# Designing a minibinder against a Chitinophaga DUF4279 protein

Our target is a DUF4279 domain-containing protein from Chitinophaga, or possibly one domain of it. The site spans a set of strands bearing aromatic and charged side chains, together with neighbouring loops and helical segments. Everything said here about structure and binding comes from computation, not measurement.

The target sequence: MTSENRKTETKVSLKIHDFDCSIDEITTLVGIVPTKVLQKGDLLPNRNIEMHRKFSSWILESGMDISASVEEHIDALINTISPRIKVLKDLIITYNGELAIVIYAYSECNIGAYIDKEKLGILLDLGVALDIDIYFLNDAEATANAANDILE

The starting binder, 93 residues long: MSDGDVLVLTIDELQEIKDEARLELKRSGNRGSSVYSIEFQLKNPDGSLSDKKAVLAINRRTGSVQPFVIPADVDSKNAEENLRPAFLRLVRD

Modelled complex:
């Protein structure tokens, strides 16, 4: 593909939400510095809406480039968390942790992901839910989907 | 679009809103609804609170999102006749 063709871009994160303790306490328990934290009570940083965060979040991204595959992102995350899996299992069960896969797709690319059964086994043991979202970044595709399907 | 409302969100912001919707659904114990709605106040360009609210209807089975606008003094749970479709424009962070 040429540099002008938009390639599929991927972000993968481990997320823990709505914990009873502080963000710093989660970080101390896990022993891993999160990539991003969201503090309960903060305003969403959008100038056009008034929304305070109703919970705190602890978010660990894979550290891979956005051009990396879903599997490469998951490998990197697993390698990072592997020394702390027992602690993370406890936190994930308690606070319903999830693995978020976000794909930025463009109209001329195929979208696909492969996750082998060894990785699936580790994710199952960890107890995470999978949350997969695909976003098409095109002004015409940003319009509302058929409202009737949602409001029935 | 000059006649419609446009709600502009970054993808990270929409992800946060979807995470909140799932958590609120869990907290409420509402297992029967396939659609969850989240409302939030809009701001005018000068930073003051608008006379309008946004409502995002989220289908929890598919993850699809439909934005609407209602008057700020209307309860979204009783607002079916007042819902005006809006456009969701997503931008990268």
């Amino acid at each position: 593909m040429t540099s002008e063709n938009r390639k599929t871009e991927t972000k993968v994160s481990l997320k823990i939400h709505d914990f009873d303790c502080s963000i710093d306490e989660i970080t101390t328990l896990v022993g891993i510095v999160p990539t991003k934290v969201l503090q309960k009570g903060d305003l969403l940083p959008n100038r056009n809406i008034e929304m305070h965060r109703k919970f705190s979040s602890w978010i660990l991204e894979s550290g891979m480039d956005i051009s990396a595959s879903v599997e490469e992102h998951i490998d990197a995350l697993i390698n990072t968390i592997s020394p702390r899996i027992k602690v993370l299992k406890d936190l994930i069960i308690t606070y319903n942790g999830e693995l978020a896969i976000v794909i930025y797709a463009y109209s001329e690319c195929n979208i696909g992901a492969y996750i082998d059964k060894e990785k699936l086994g580790i994710l199952l043991d960890l107890g995470v839910a999978l949350d997969i979202d695909i976003y098409f970044l095109n002004d015409a595709e940003a319009t509302a989907n058929a409202a009737n399907d949602i409001l029935e | 679009m000059s006649d419609g409302d446009v709600l502009v969100l970054t993808i990270d912001e929409l992800q946060e809103i979807k995470d909140e919707a799932r958590l609120e659904l869990k907290r409420s114990g509402n297992r029967g609804s396939s659609v969850y709605s989240i409302e939030f106040q809009l701001k005018n360009p000068d930073g003051s609170l608008s006379d309008k609210k946004a409502v995002l209807a989220i289908n929890r089975r598919t993850g699809s999102v439909q934005p609407f606008v209602i008057p700020a003094d209307v309860d979204s749970k009783n607002a079916e006749e007042n819902l005006r479709p809006a456009f969701l424009r997503l931008v990268r962070d």

At the outset, the binder's first helix runs from the target's Y104 and Y135, past the acidic D131 and D133, to F55 and D18. The binder's first strand makes backbone hydrogen bonds with the target's N48 and E50. Each variant is built on the best design so far, which we call the working design, and is compared with it.

1. The binder's V8, in a loop, makes a backbone hydrogen bond to the target's N46. Can you tell me whether V8I gains or loses predicted affinity? It does neither, so valine stays. Isoleucine makes the same bond, as we might expect of a contact through the main chain.

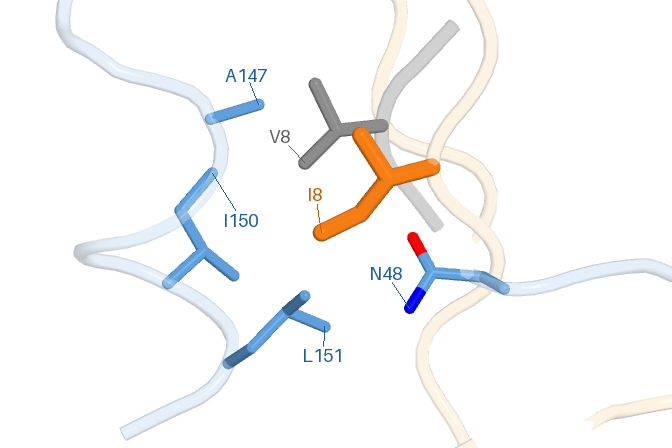
V8I near the target's N48, A147, I150 and L151, with the old side chain gray, the new one orange and target residues blue. In every panel, a dashed line is a polar contact in that particular model; the discussion ignores those that don't recur across predictions.

2. The binder's E24, in the first helix, only grazes the target's K54, and its S64, in the third strand, has no lasting partner. What does E24A/S64N do to predicted affinity? It leaves it about unchanged, and neither mutation is kept. A24 grazes the target's F55, while N64 remains unengaged. Both positions are probably too peripheral to matter much.

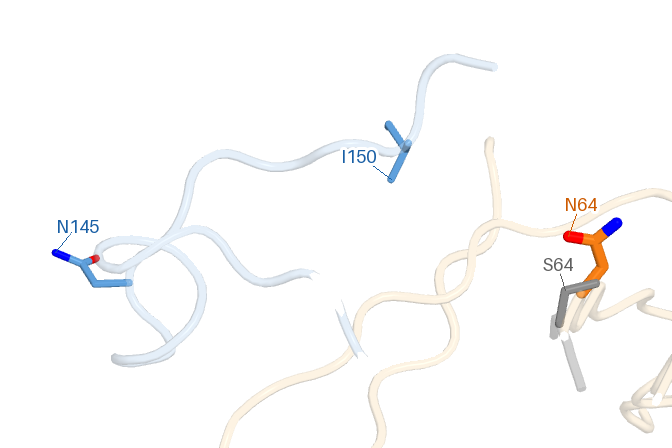
S64N, with the target's N145 and I150.

3. F87, in the binder's second helix, has no regular contact with the target. Which way does modelled binding move with F87D? It stays flat, and we keep phenylalanine. Aspartate finds no partner either, which may be why such a drastic change in chemistry is tolerated in this pose.

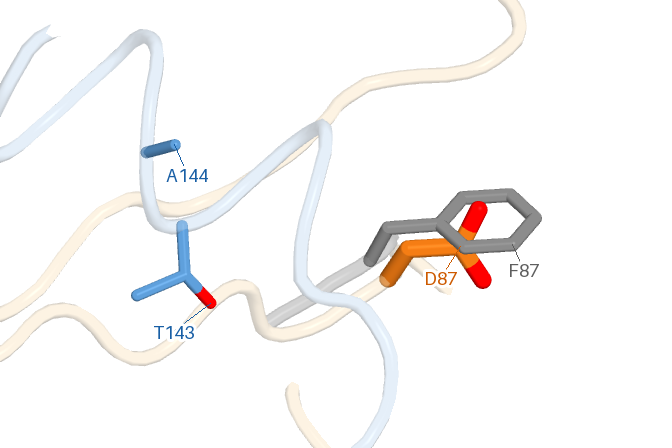
F87D, with the target's T143 and A144.

4. The binder's loop residue L9 brushes the target's N46 and I49, while I11, in the first helix, rests on the target's Y104 and Y135. Should we expect L9H/I11Y to improve the binder? No, expect a decline, so we drop the pair. H9 lies against the target's N46 and hydrogen-bonds to R47. Y11 keeps the target's Y104 but trades Y135 for L137. The binder shifts, and its E13 loses a hydrogen bond to the target's N46. Tyrosine may be too bulky here, but we cannot separate its effect from the histidine's.

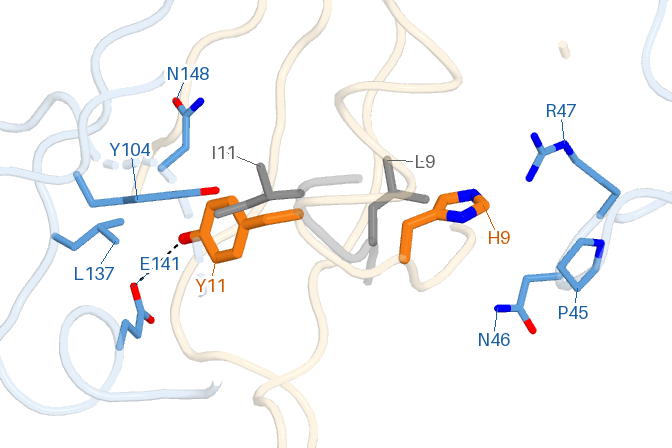
L9H/I11Y, with target residues including N46, R47, Y104 and L137.

5. R92, in the binder's second helix, forms a salt bridge with the target's E9, hydrogen-bonds to Y106 and leans on Y104 and L137. Does R92I gain or lose affinity? Neither is predicted, and arginine stays. Isoleucine sits against the target's Y106 and L137, so nonpolar packing may make up for the lost polar bonds.

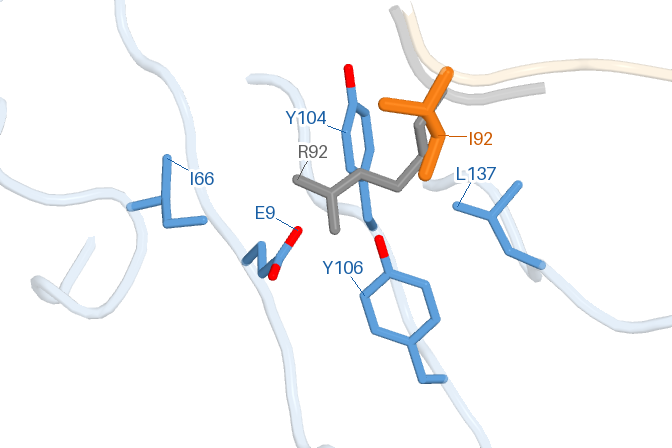
R92I, with target residues including E9, Y104, Y106 and L137.

6. E20, in the binder's first helix, lies against the target's K54 and F55 and forms a salt bridge with that lysine. Tell me, what does E20M do to predicted affinity? It raises it, and this variant becomes the working design. Methionine gives up the salt bridge but nestles among the target's M51, R53, K54 and F55. The pose adjusts, and the binder's I38 also reaches the target's M51. Lysine and arginine have long hydrocarbon stems beneath their charges, so a flexible nonpolar side chain plausibly gains more here than an ion pair supplies.

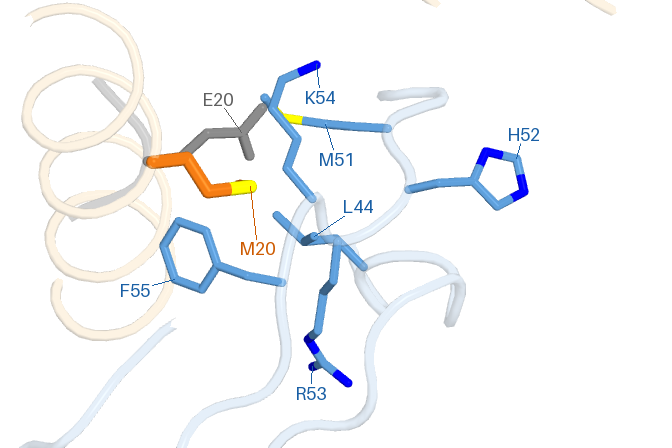
E20M, with target residues including M51, R53, K54 and F55.

7. Return to the binder's L9, still in light contact with the target's N46 and I49. In which direction does L9V move computed binding? In neither, so leucine remains. Valine skims the same residues, suggesting that little depends on the extra length of leucine.

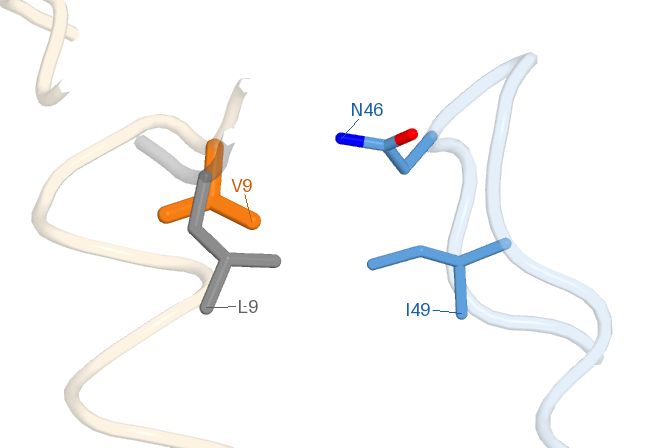
L9V, with the target's N46 and I49.

8. In the binder's first helix, E13 touches and hydrogen-bonds to the target's N46, and R27 forms a salt bridge with the target's D18. If we introduce E13R/R27H, should the binder improve? No, weaker binding is predicted, and we keep neither. R13 lies against the target's L44 and P45, close to the positive K36 and R53, while H27 makes a hydrogen bond to D18 in place of the salt bridge. Charge repulsion, the loss of an ion pair, or both could be responsible.

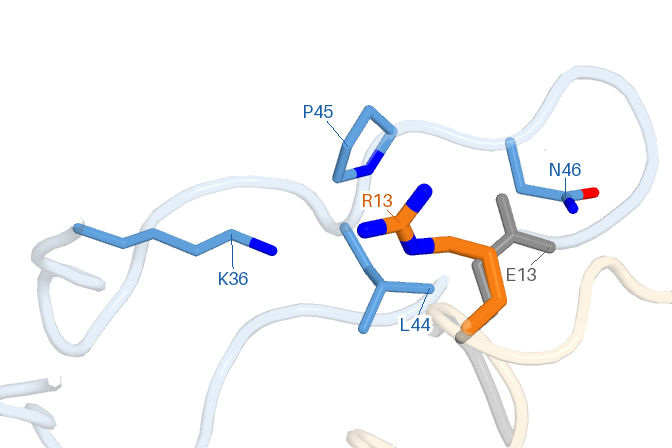
E13R, with the target's K36, L44, P45 and N46.

9. The binder's own P45 sits in a loop without a settled target contact. Would you say P45E gains or loses affinity? The prediction shows no real difference, and proline stays. Glutamate only just reaches the target's R47, probably too loosely for the opposite charges to help.

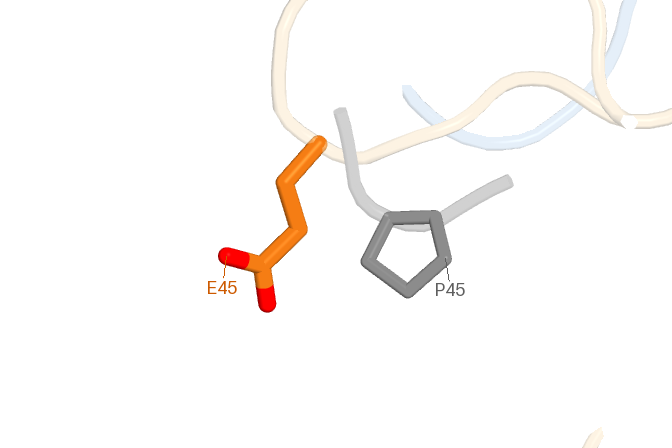
P45E, with no target residue near enough to draw.

10. Q15, in the binder's first helix, rests on the target's V102 and D133 and hydrogen-bonds to D133 and Y135. What does Q15E do to modelled affinity? It leaves it much the same, so we retain glutamine. Glutamate comes close to the target's negative D131 and D133, yet preserves the packing and the hydrogen bond to Y135. Those surviving contacts may cushion the repulsion.

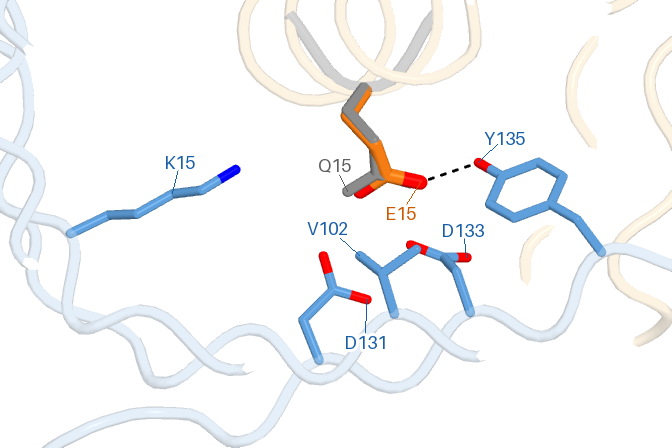
Q15E, with the target's K15, V102, D131, D133 and Y135.

11. K43, in the binder's first strand, lies along the target's R47 to E50, pairing backbones with N48 and charges with E50. The binder's K52, in the second strand, has no steady partner. Where does predicted binding go with K43E/K52L? Downward, and the pair is discarded. E43 exchanges its old contacts for a salt bridge with the target's R47, L52 stays unengaged, and the binder moves. Reversing the charge beside the target's E50 could dislodge the strand, although K52L may contribute too.

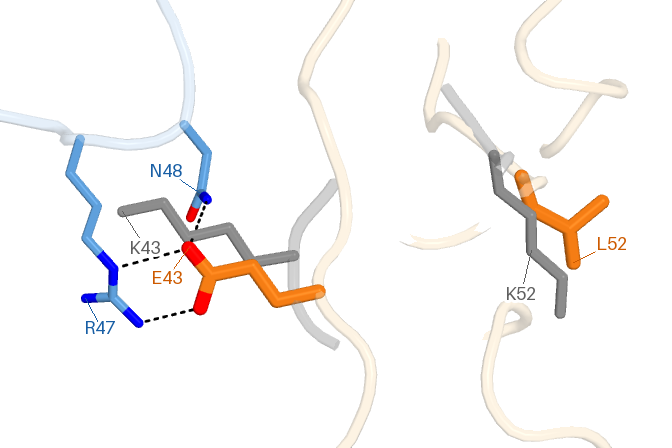
K43E/K52L, with the target's R47 and N48 and the old binder laid onto the new pose.

12. D12, in the binder's first helix, forms a salt bridge with the target's K11. Should we expect an improvement from D12E? No, expect no meaningful change, and aspartate stays. The longer acid pairs with the target's K36 instead, perhaps an even exchange. The binder's Q15 also loses its hydrogen bonds to the target's D133 and Y135, at no evident net cost.

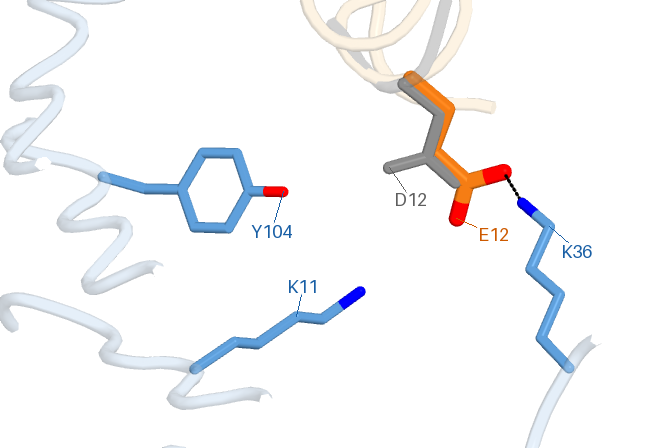
D12E, with the target's K11, K36 and Y104.

13. Take that same D12, paired with the target's K11, and add the binder's R22, farther along the helix and paired with the target's E98 and D131. Does D12G/R22Y gain or lose predicted affinity? It does neither, and the working design stands. Neither new residue holds on to the target, but the binder's D93 takes over the bridge to K11, and its D19 and K26 hydrogen-bond to the target's H17 and N96, respectively. The original bridges seem either modest in value or replaceable.

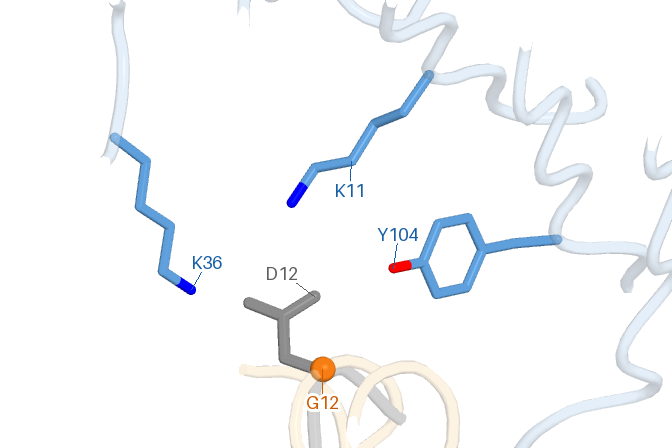
D12G, with the target's K11, K36 and Y104.

14. L88 and V91, in the binder's second helix, both lack a consistent target contact. What does L88R/V91L do to computed affinity? It raises it, and both mutations join the working design. R88 remains unengaged, while L91 settles against the target's M51 and makes a backbone hydrogen bond to K54. The binder repositions, and the backbones of its V6 and V8 bond to the target's N48. Leucine's longer reach is an appealing explanation, but R88 might also favor the new pose, so the credit belongs to the pair.

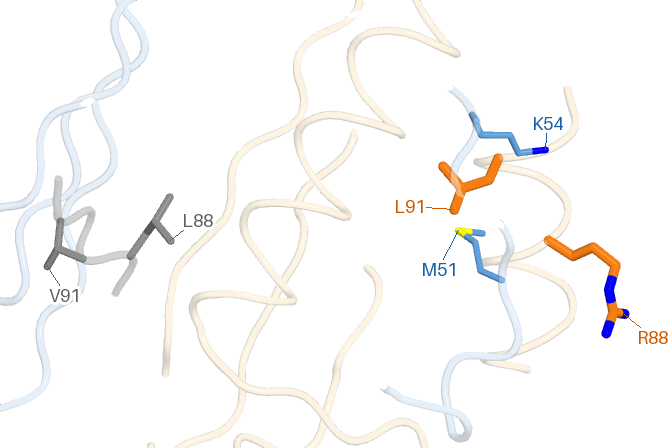
L88R/V91L, with the target's M51 and K54 and the old binder laid onto the new pose.

15. In this pose, the binder's loop residue D3 brushes the target's N48, and R84, in the second helix, hydrogen-bonds to that residue's backbone. Which way does modelled binding move with D3E/R84V? Downward, so we leave both behind. Neither replacement keeps a regular contact, the pose changes, and the binder's V6 and V8 lose their bonds to N48. Valine's side chain cannot donate a hydrogen bond, which may loosen this whole corner, though a role for D3E remains possible.

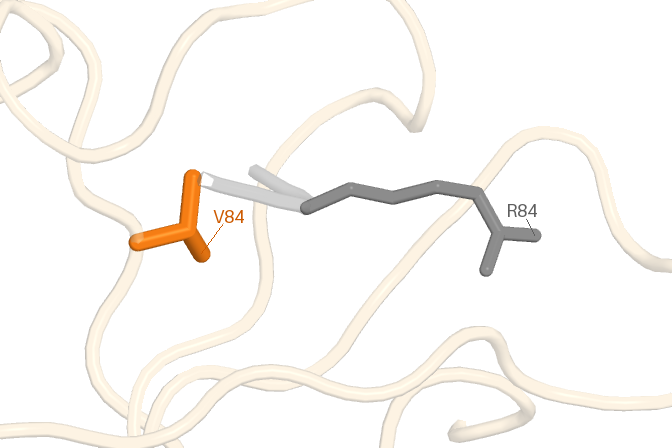
R84V, with the old binder laid onto the new pose and no target residue near enough to draw.

16. P71, in the binder's third strand, sits against A140, T143 and A144 on a target helix. If we introduce P71I, should we expect a better binder? No, expect a large decline, so proline stays. Isoleucine makes no lasting contact, and as the binder shifts, its V69 leaves the target's L137 and its V8 loses the bond to N48. Proline's compact ring probably suits this surface of small side chains, and it may also hold the backbone in a useful shape.

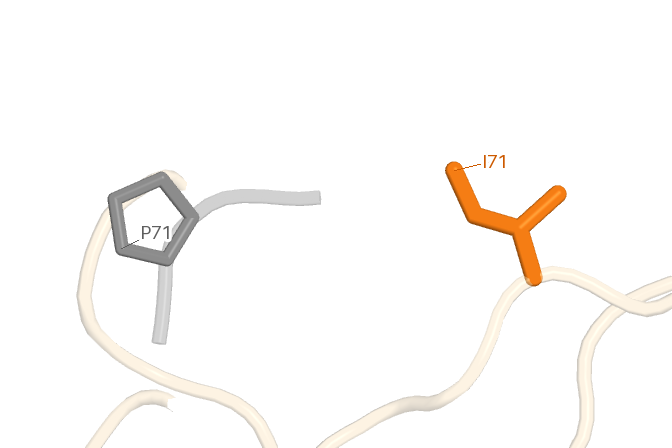
P71I, with the old binder laid onto the new pose and no target residue within drawing range.

17. The binder's K52 now lies against the target's L137 and hydrogen-bonds to its backbone. Can you tell me whether K52L alone gains or loses predicted affinity? It loses affinity, and we keep lysine. Leucine still touches L137 but cannot make that bond, and the binder's V8 and R84 lose their bonds to the target's N48. Lysine's polar tip seems to help secure this pose. That does not settle the cause in variant 11, where K52 has no such contact to lose.

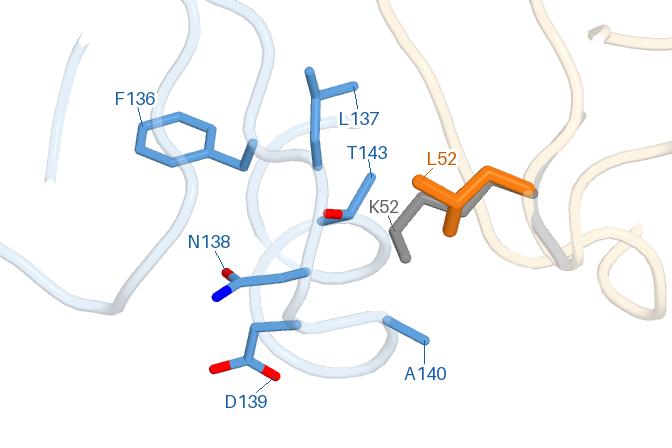
K52L, with target residues including F136, L137, N138 and D139.

18. The binder's I11, in the first helix, now rests on the target's Y104, Y135 and L137. What does I11L do to predicted affinity? It leaves it essentially unchanged, and isoleucine stays. Leucine meets the same residues, suggesting that this patch accepts either branching pattern in a nonpolar side chain of this size.

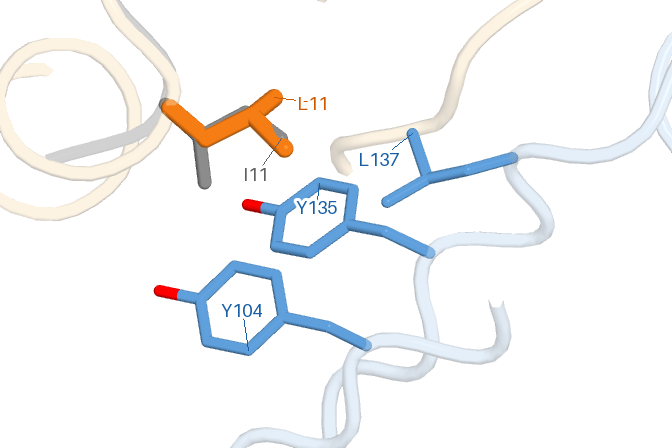
I11L, with the target's Y104, Y135 and L137.

The best design overall is variant 14, which carries E20M/L88R/V91L. It is predicted to bind better than the starting binder, and its interface is modelled with confidence.

Its sequence: MSDGDVLVLTIDELQEIKDMARLELKRSGNRGSSVYSIEFQLKNPDGSLSDKKAVLAINRRTGSVQPFVIPADVDSKNAEENLRPAFRRLLRD

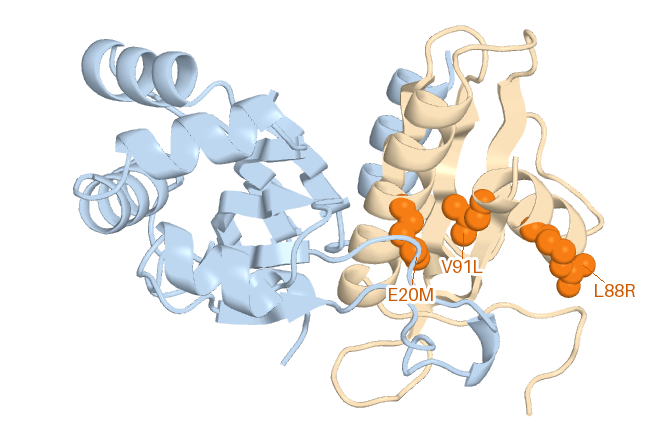
The whole final complex, with the target pale blue, the binder pale orange and the side chains of E20M/L88R/V91L as orange spheres.

So what does this target want from a binder? The predictions favor a helix with nonpolar side chains facing two patches. A medium-sized aliphatic residue at binder position 11 suits the target's Y104, Y135 and L137, and methionine does better than glutamate at position 20, against the target's M51 and the stretch from R53 to F55. Leucine at binder position 91, tested only alongside R88, adds cover over M51. The binder's F87 also ends up on the target's I49 and M51, so its earlier tolerance of aspartate may no longer hold.

Around those patches, the predictions favor a compact proline at binder position 71 against the target helix, and a lysine at 52 to bond with the backbone of the target's L137. On the less certain evidence of paired mutations, they also favor keeping the binder's E13, R27 and R84, which meet the target's N46, D18 and N48, respectively. The salt bridges at binder positions 12 and 22 appear negotiable.

What should we avoid? The predictions argue most strongly against P71I, and also against K52L and the combinations L9H/I11Y, E13R/R27H, K43E/K52L and D3E/R84V. Each variant that lowers the final design's predicted affinity also loses hydrogen bonds to the target's N48, so it is worth checking that corner wherever a mutation is made.